Fitting a helical minibinder to an SCP2 domain

How does a small protein hold on to a surface where greasy and charged groups lie side by side? Our target, an SCP2 domain-containing protein from Cytobacillus horneckiae, presents leucines and a phenylalanine among lysines, arginines and acids. A binder has to cover the former without stranding the latter away from water or a partner.

Here is the target: MSSDFLKEKSKESGRKKEHFLRIIHIKKKAVVTKIEKLTAEFNQSLQNNAHIHQLVQHSLTILIETNGVKKSLALTTKQKLVINQKPPNTHDVYLRGQDDEIQSILLGSKSLKKAVENKEIELKASFRHILLLDSIFLLNRRR

And here is the starting binder, 63 residues long: SERQRRVIRKVKPLQKALDKAEESGGSPEREKIAERYDRIFGKFEESGDEDEEDEEEEEEEEE

A model of the two together, with the target as the first chain:
């Protein structure tokens, strides 16, 4: 085989790999956009549920992993969920699941506590943080 | 809403009780707290957010 043939196979493999990577990037970007939208919807609902802030005495860092995307969020004492631009090295809560299940939990249509008990999602957090988040998500349910 | 404020008033003492139980390292107290939590939110979910009337009278704990 000539070196030209090997170069041609290498270029073809490179084009297929680059196309595959573009598809992955588009899918991951869509997941990131969904997380941003969920955060905005959560905060919009908080405007109508101001009393919930009484339950949040310290900022809580939540690492969410879904569909191959990890995003660090902070639930602040100012009653706002924000995306950490510089994720901290540690987090108080780790939440992993499918994006539709994470959406249901954040919007309060499904109990975080029950979802963990049913093994529909993975959660690593102290019992105190589990109760706190479950309370907040259920109380902030959109009506 | 009034239902949310009632639930918050019941949940805040549970948070304090949980903090105290964790200082003592008491697993039985955690389980009791979880049961109380489940009763509070079981009623909250059962009644819905916008039912016309509250089903239970609570003792007055103003402020």
């Amino acid at each position: 085989m000539s070196s030209d043939f090997l170069k041609e196979k290498s270029k073809e493999s490179g084009r297929k790999k680059e196309h595959f990577l573009r598809i992955i990037h588009i899918k991951k970007k869509a997941v990131v956009t969904k997380i941003e939208k969920l955060t905005a919807e959560f905060n919009q609902s908080l405007q109508n549920n101001a009393h919930i802030h009484q339950l949040v005495q310290h900022s809580l860092t939540i690492l969410i992993e879904t569909n191959g995307v990890k995003k660090s969020l902070a639930l602040t004492t100012k009653q706002k969920l924000v995306i950490n631009q510089k994720p901290p090295n540690t987090h108080d809560v780790y939440l992993r699941g499918q994006d539709d299940e994470i959406q249901s939990i954040l919007l309060g249509s499904k109990s975080l506590k029950k979802a963990v008990e049913n093994k529909e999602i993975e959660l690593k957090a102290s019992f105190r943080h589990i109760l706190l988040l479950d309370s907040i998500f259920l109380l902030n349910r959109r009506r | 809403s009034e239902r949310q404020r009632r639930v918050i008033r019941k949940v805040k003492p549970l948070q304090k009780a949980l903090d105290k139980a964790e200082e003592s390292g008491g697993s039985p107290e955690r389980e009791k707290i979880a049961e109380r939590y489940d009763r509070i939110f079981g009623k909250f979910e059962e009644s819905g957010d916008e039912d016309e009337e509250d089903e239970e009278e609570e003792e007055e704990e103003e402020e």

Every structure and every effect on binding described here comes from computation, not experiment. Each step makes one or two swaps in the best binder so far, which we call the template.

Swap in Y37N, on the second helix, and we end up with a weaker predicted binder. The tyrosine lies against the target's K113, L131 and D134, and hydrogen bonds to D134 and the backbone of S135. With asparagine, no reliable binding arrangement emerges; it is probably too short to do the same work.

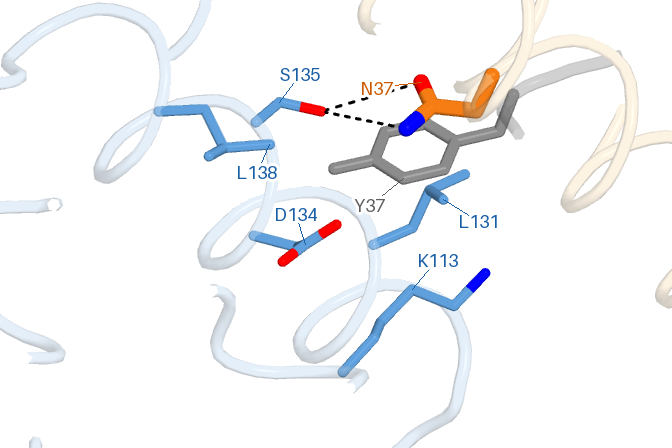
Y37N beside target K113, L131, D134 and S135, with the old side chain gray, the new one orange and target residues blue. Only one of the repeated predictions is pictured each time, with dashes for its possible hydrogen bonds; some don't hold up in repeat predictions, and the text doesn't count them.

Once V11I and I33V are introduced, one on each helix, the modelled interaction persists much as before. Position 11 still meets target L55, and position 33 still only grazes target L131. We keep the template.

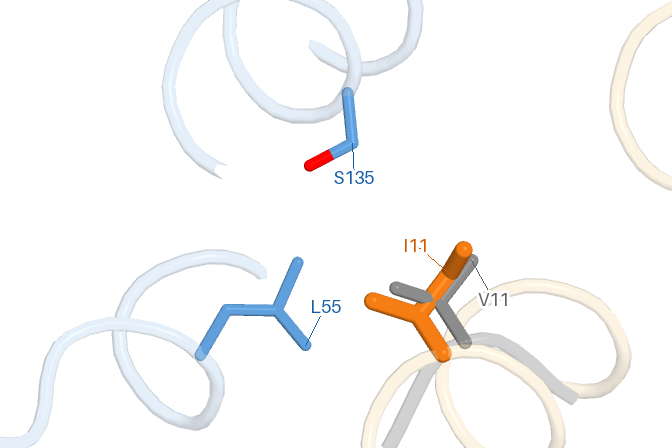
V11I with target L55 and S135.

Think of R5A with D38E as a predicted downgrade. On the first helix, R5 rests against target H51; on the second, D38 forms a salt bridge with target K113. The variant cannot be placed with confidence, so either trimming the arginine or lengthening the acid could be responsible.

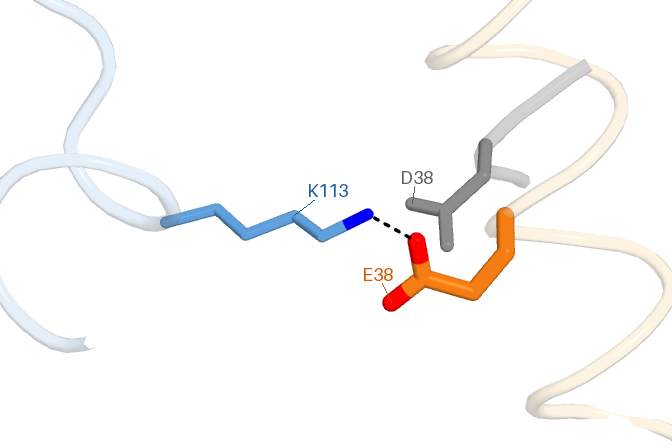
D38E with target K113.

Upon swapping in V7W and I33Q, the complex is expected to form far less readily. V7 sits against target L139, and tryptophan may be too bulky there. But we have no dependable structure, and glutamine also puts a polar group at a hydrophobic position.

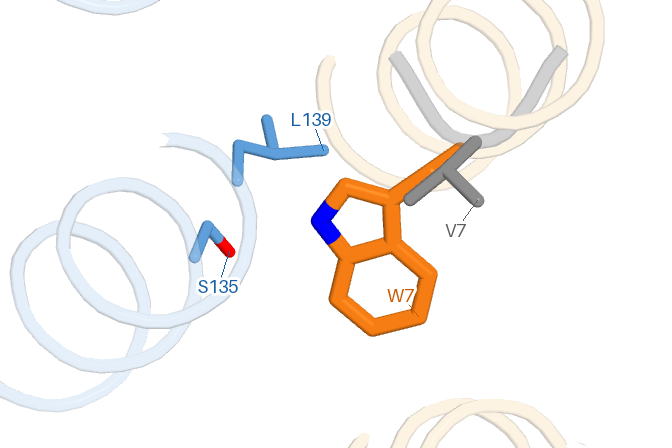
V7W with target S135 and L139.

Consider A34G with F44Y, both on the second helix. Relative to the template, predicted affinity is raised. Glycine gives up most of alanine's contact with target F127, tyrosine keeps a ring against target L139, and the binder's Y37 now also leans on target S135. That may reflect a snugger fit, though neither swap can take sole credit. Both enter the template.

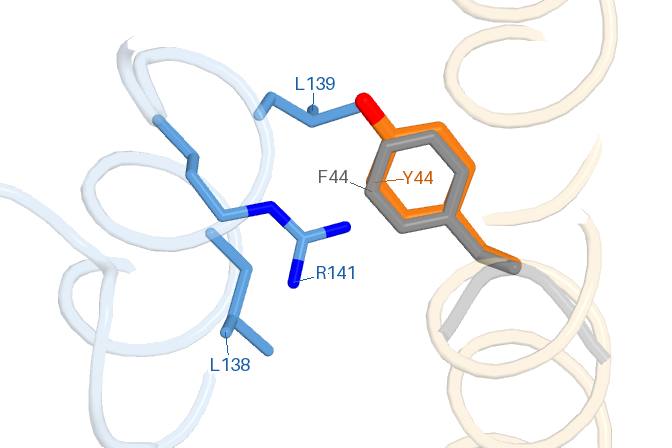
F44Y with target L138, L139 and R141.

Swap in D19N and G34P, and the binder comes out far weaker in the prediction, with no trustworthy placement. Asparagine removes the charge behind D19's salt bridge to target R128, while proline, near target F127, probably distorts the second helix. Either could do the damage.

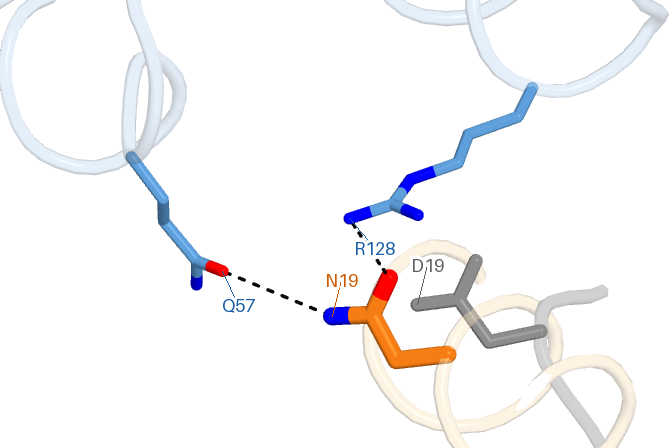
D19N with target Q57 and R128.

Once R5Y and D38G are introduced, the computed interaction weakens sharply. Tyrosine preserves the contact with target H51, but glycine loses the salt bridge to target K113, and the binder's Y37 no longer nestles against target K113 and S135. The acid may help seat that ring, although a second glycine could also loosen this helix, and R5Y cannot be cleared.

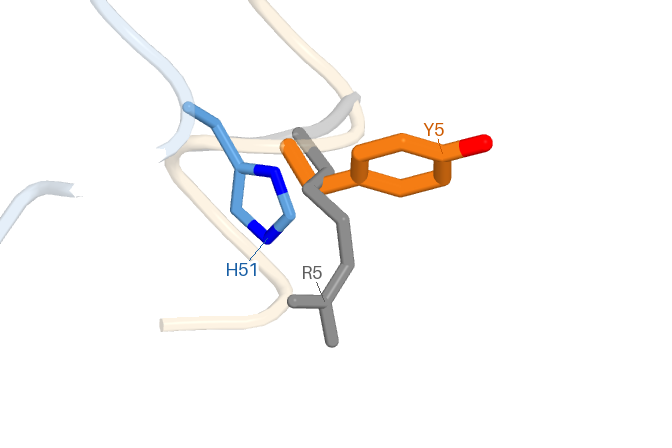
R5Y with target H51.

Think of Q15K with E22D, on the first helix, as a downgrade to modelled binding. Q15 touches target L55 and R128 and hydrogen bonds to the L55 backbone; lysine merely brushes L55. D22 gains a salt bridge to R128, which E22 hardly reaches, but apparently that does not compensate.

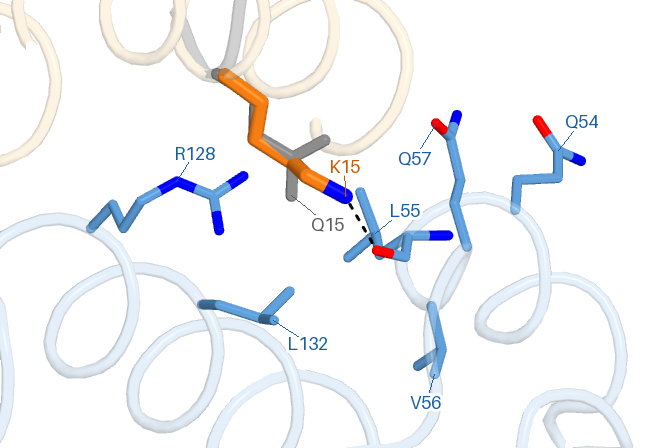
Q15K with target L55, R128 and L132.

Upon swapping in Q4R, near the start of the first helix, the complex is predicted to form about as readily. Arginine retains glutamine's hydrogen bonds to target N49 and the L139 backbone, and also reaches the backbone of target R141. The extra bond brings no clear benefit, so Q4 stays.

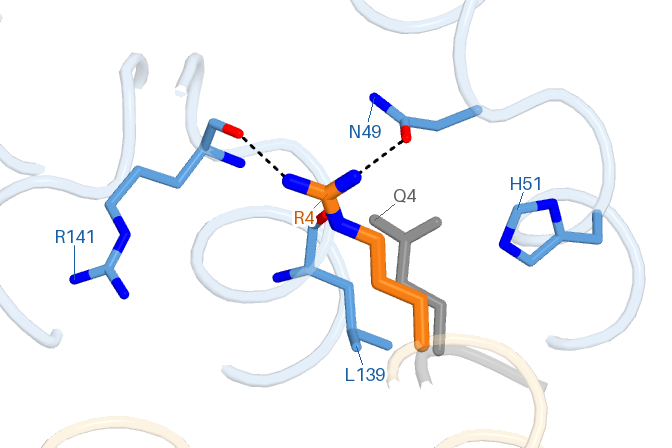
Q4R with target N49, H51, L139 and R141.

Consider D19E, on the first helix. Computed affinity rises above the template's. The longer acid still lies against target R128, yet the salt bridge is gone. Meanwhile the binder's E22 settles against R128, and its Q15 shifts a hydrogen bond from the target backbone at L55 to that at R128, picking up target L132. The gain plausibly comes from this rearrangement, and E19 joins the template.

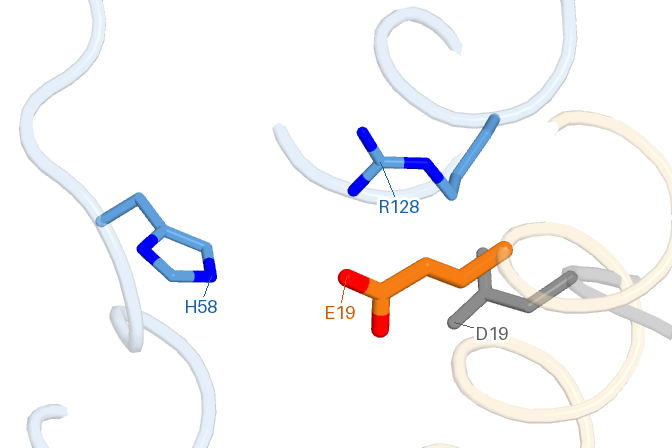
D19E with target H58 and R128.

Swap in L18V and E45R, and we expect a much weaker binder. Valine, on the first helix, still meets target F127 and R128. Arginine, on the second, touches target L138 but trades a salt bridge with target K114 for a position near target R141, where like charges probably repel. The binder's Q15 and Y37 lose contacts too, despite gains elsewhere.

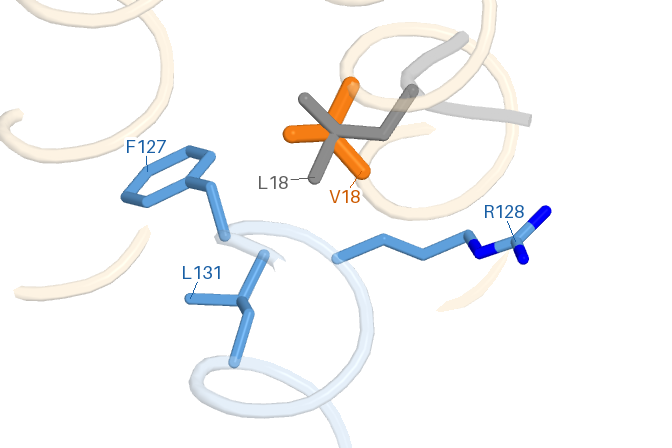
L18V with target F127, R128 and L131.

Once E45L is introduced alone, the predicted interaction is essentially unaltered. Leucine exchanges the salt bridge to target K114 for contact with target L138, so that bridge looks replaceable. The template keeps E45.

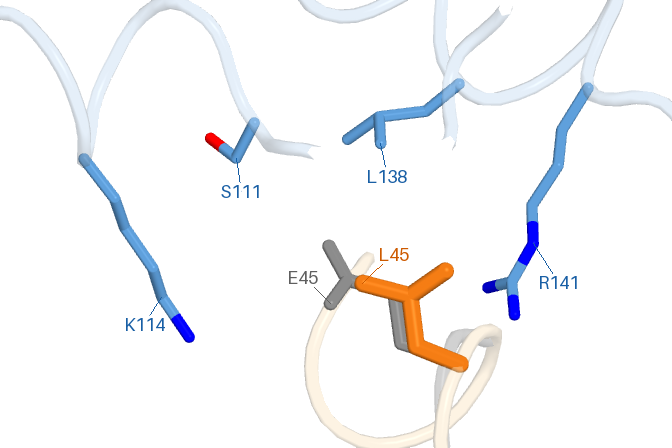
E45L with target K114, L138 and R141.

Think of R30H with Y44T, on the second helix, as neutral for computed binding. Histidine takes over arginine's contact with target F127, while threonine lets go of target L139. New contacts, from the binder's Q4 to target H51 and from its V11 to target S135, may offset the loss. Neither swap is kept.

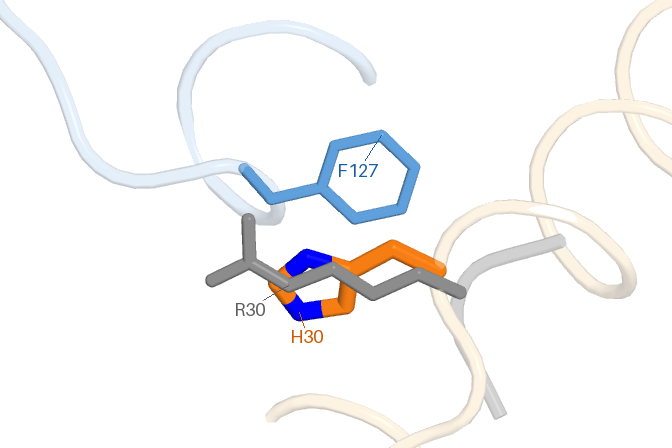
R30H with target F127.

Upon swapping in S1I and R30K, the modelled complex forms far less readily. In the template, the terminal S1 only skims target H51, and R30 lies on target F127. The variant has no convincing placement, and the contacts do not explain so large a drop.

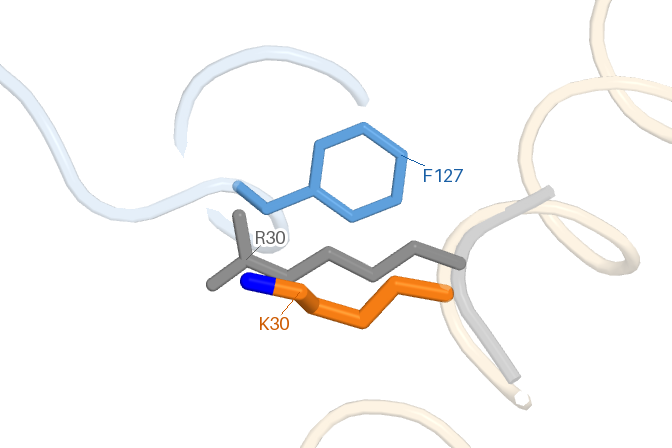
R30K with target F127.

Consider L18I with E45W. Predicted affinity falls far below the template's. Yet isoleucine keeps target F127 and R128 and adds L131, while tryptophan replaces the bridge to target K114 with contacts to target K110, S111 and L138. The binder's Y37 does ease off target S135. Perhaps the bulky ring shifts the fit, or perhaps position 18 dislikes branching next to the backbone, a feature isoleucine shares with valine.

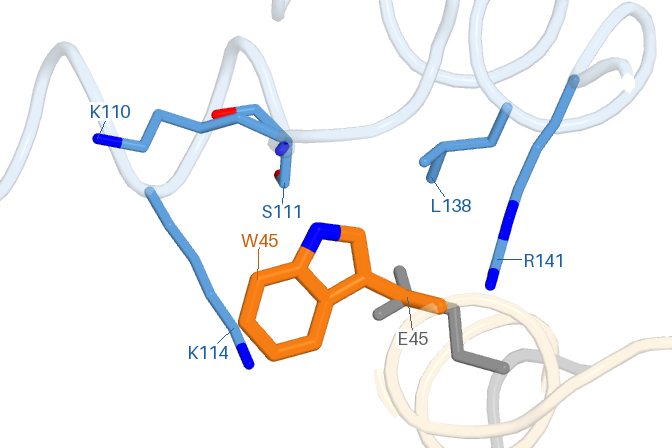
E45W with target K110, S111, K114 and L138.

Swap in Q15V and F41R, and we end up with a stronger predicted binder. Valine forgoes glutamine's hydrogen bond and rests against target R128. On the second helix, F41 covers target S135, L138 and L139; arginine keeps L138, reaches target S111 and forms a salt bridge with target D134. Its long stem plausibly preserves some packing while its tip pairs with the acid. The binder's V11, L18 and Y44 also gain contacts. We cannot divide the credit, and both swaps enter the template.

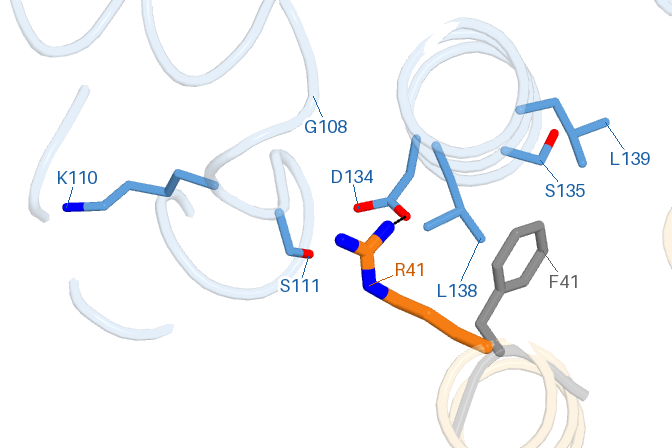
F41R with target S111, D134, S135, L138 and L139.

Once E45L is introduced into this new template, the computed interaction stays about the same. Glutamate now scarcely reaches target L138 and R141; leucine meets both more fully, to no clear advantage, and is not kept.

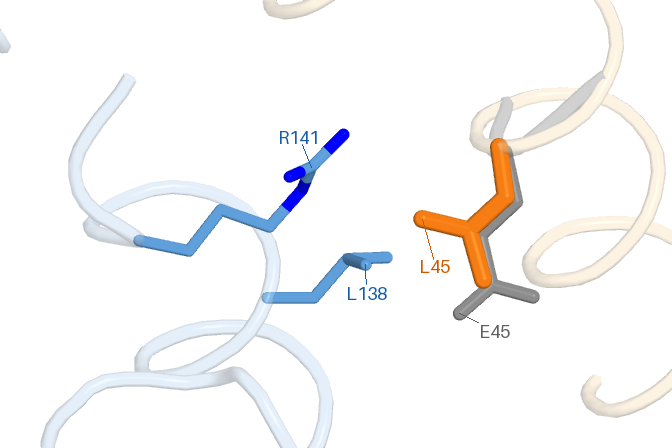
E45L with target L138 and R141.

The best design therefore carries Q15V, D19E, A34G, F41R and F44Y. Its interface is modelled with confidence, and it is predicted to bind far better than the starting binder.

Here is its sequence: SERQRRVIRKVKPLVKALEKAEESGGSPEREKIGERYDRIRGKYEESGDEDEEDEEEEEEEEE

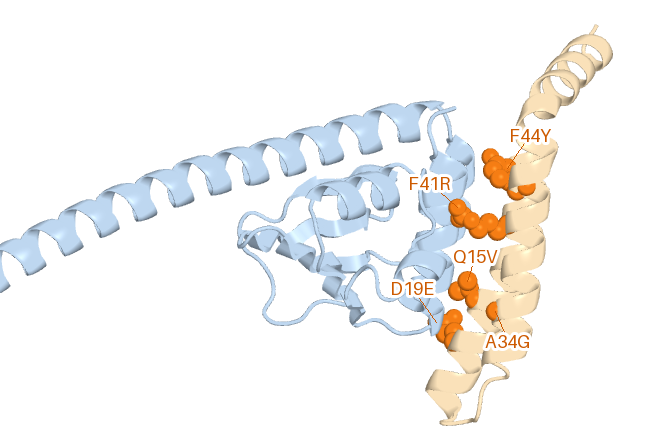
The whole final complex, with the target pale blue, the binder pale orange and side chains that differ from the start as orange spheres.

So what does this target want? Along the binder's first helix, the predictions favor modest hydrophobic side chains: V7, I8 and V11 over the target's L55, S135 and L139, then V15 and L18 by its F127, R128 and L131. A hydrogen bond donor at position 4 meets target N49, and glutamates at 19 and 22 flank target R128, with D19E the only swap to improve the prediction on its own.

On the second helix, they favor tyrosine at 37 against target L131 and D134, and aspartate at 38 opposite target K113. Glycine at 34, arginine at 41 facing target D134, and tyrosine at 44 over target L138 and L139 complete the best arrangement, though the evidence at these positions and at 38 comes only from paired swaps.

The predictions argue against shrinking Y37 to asparagine and, less certainly because the swaps come in pairs, against proline within the helix, great bulk at 7, lysine at 15, valine or isoleucine at 18, and arginine or tryptophan at 45. Extra contact alone is no guarantee of better predicted binding; what seems to matter is how each side chain lets the rest of the interface sit.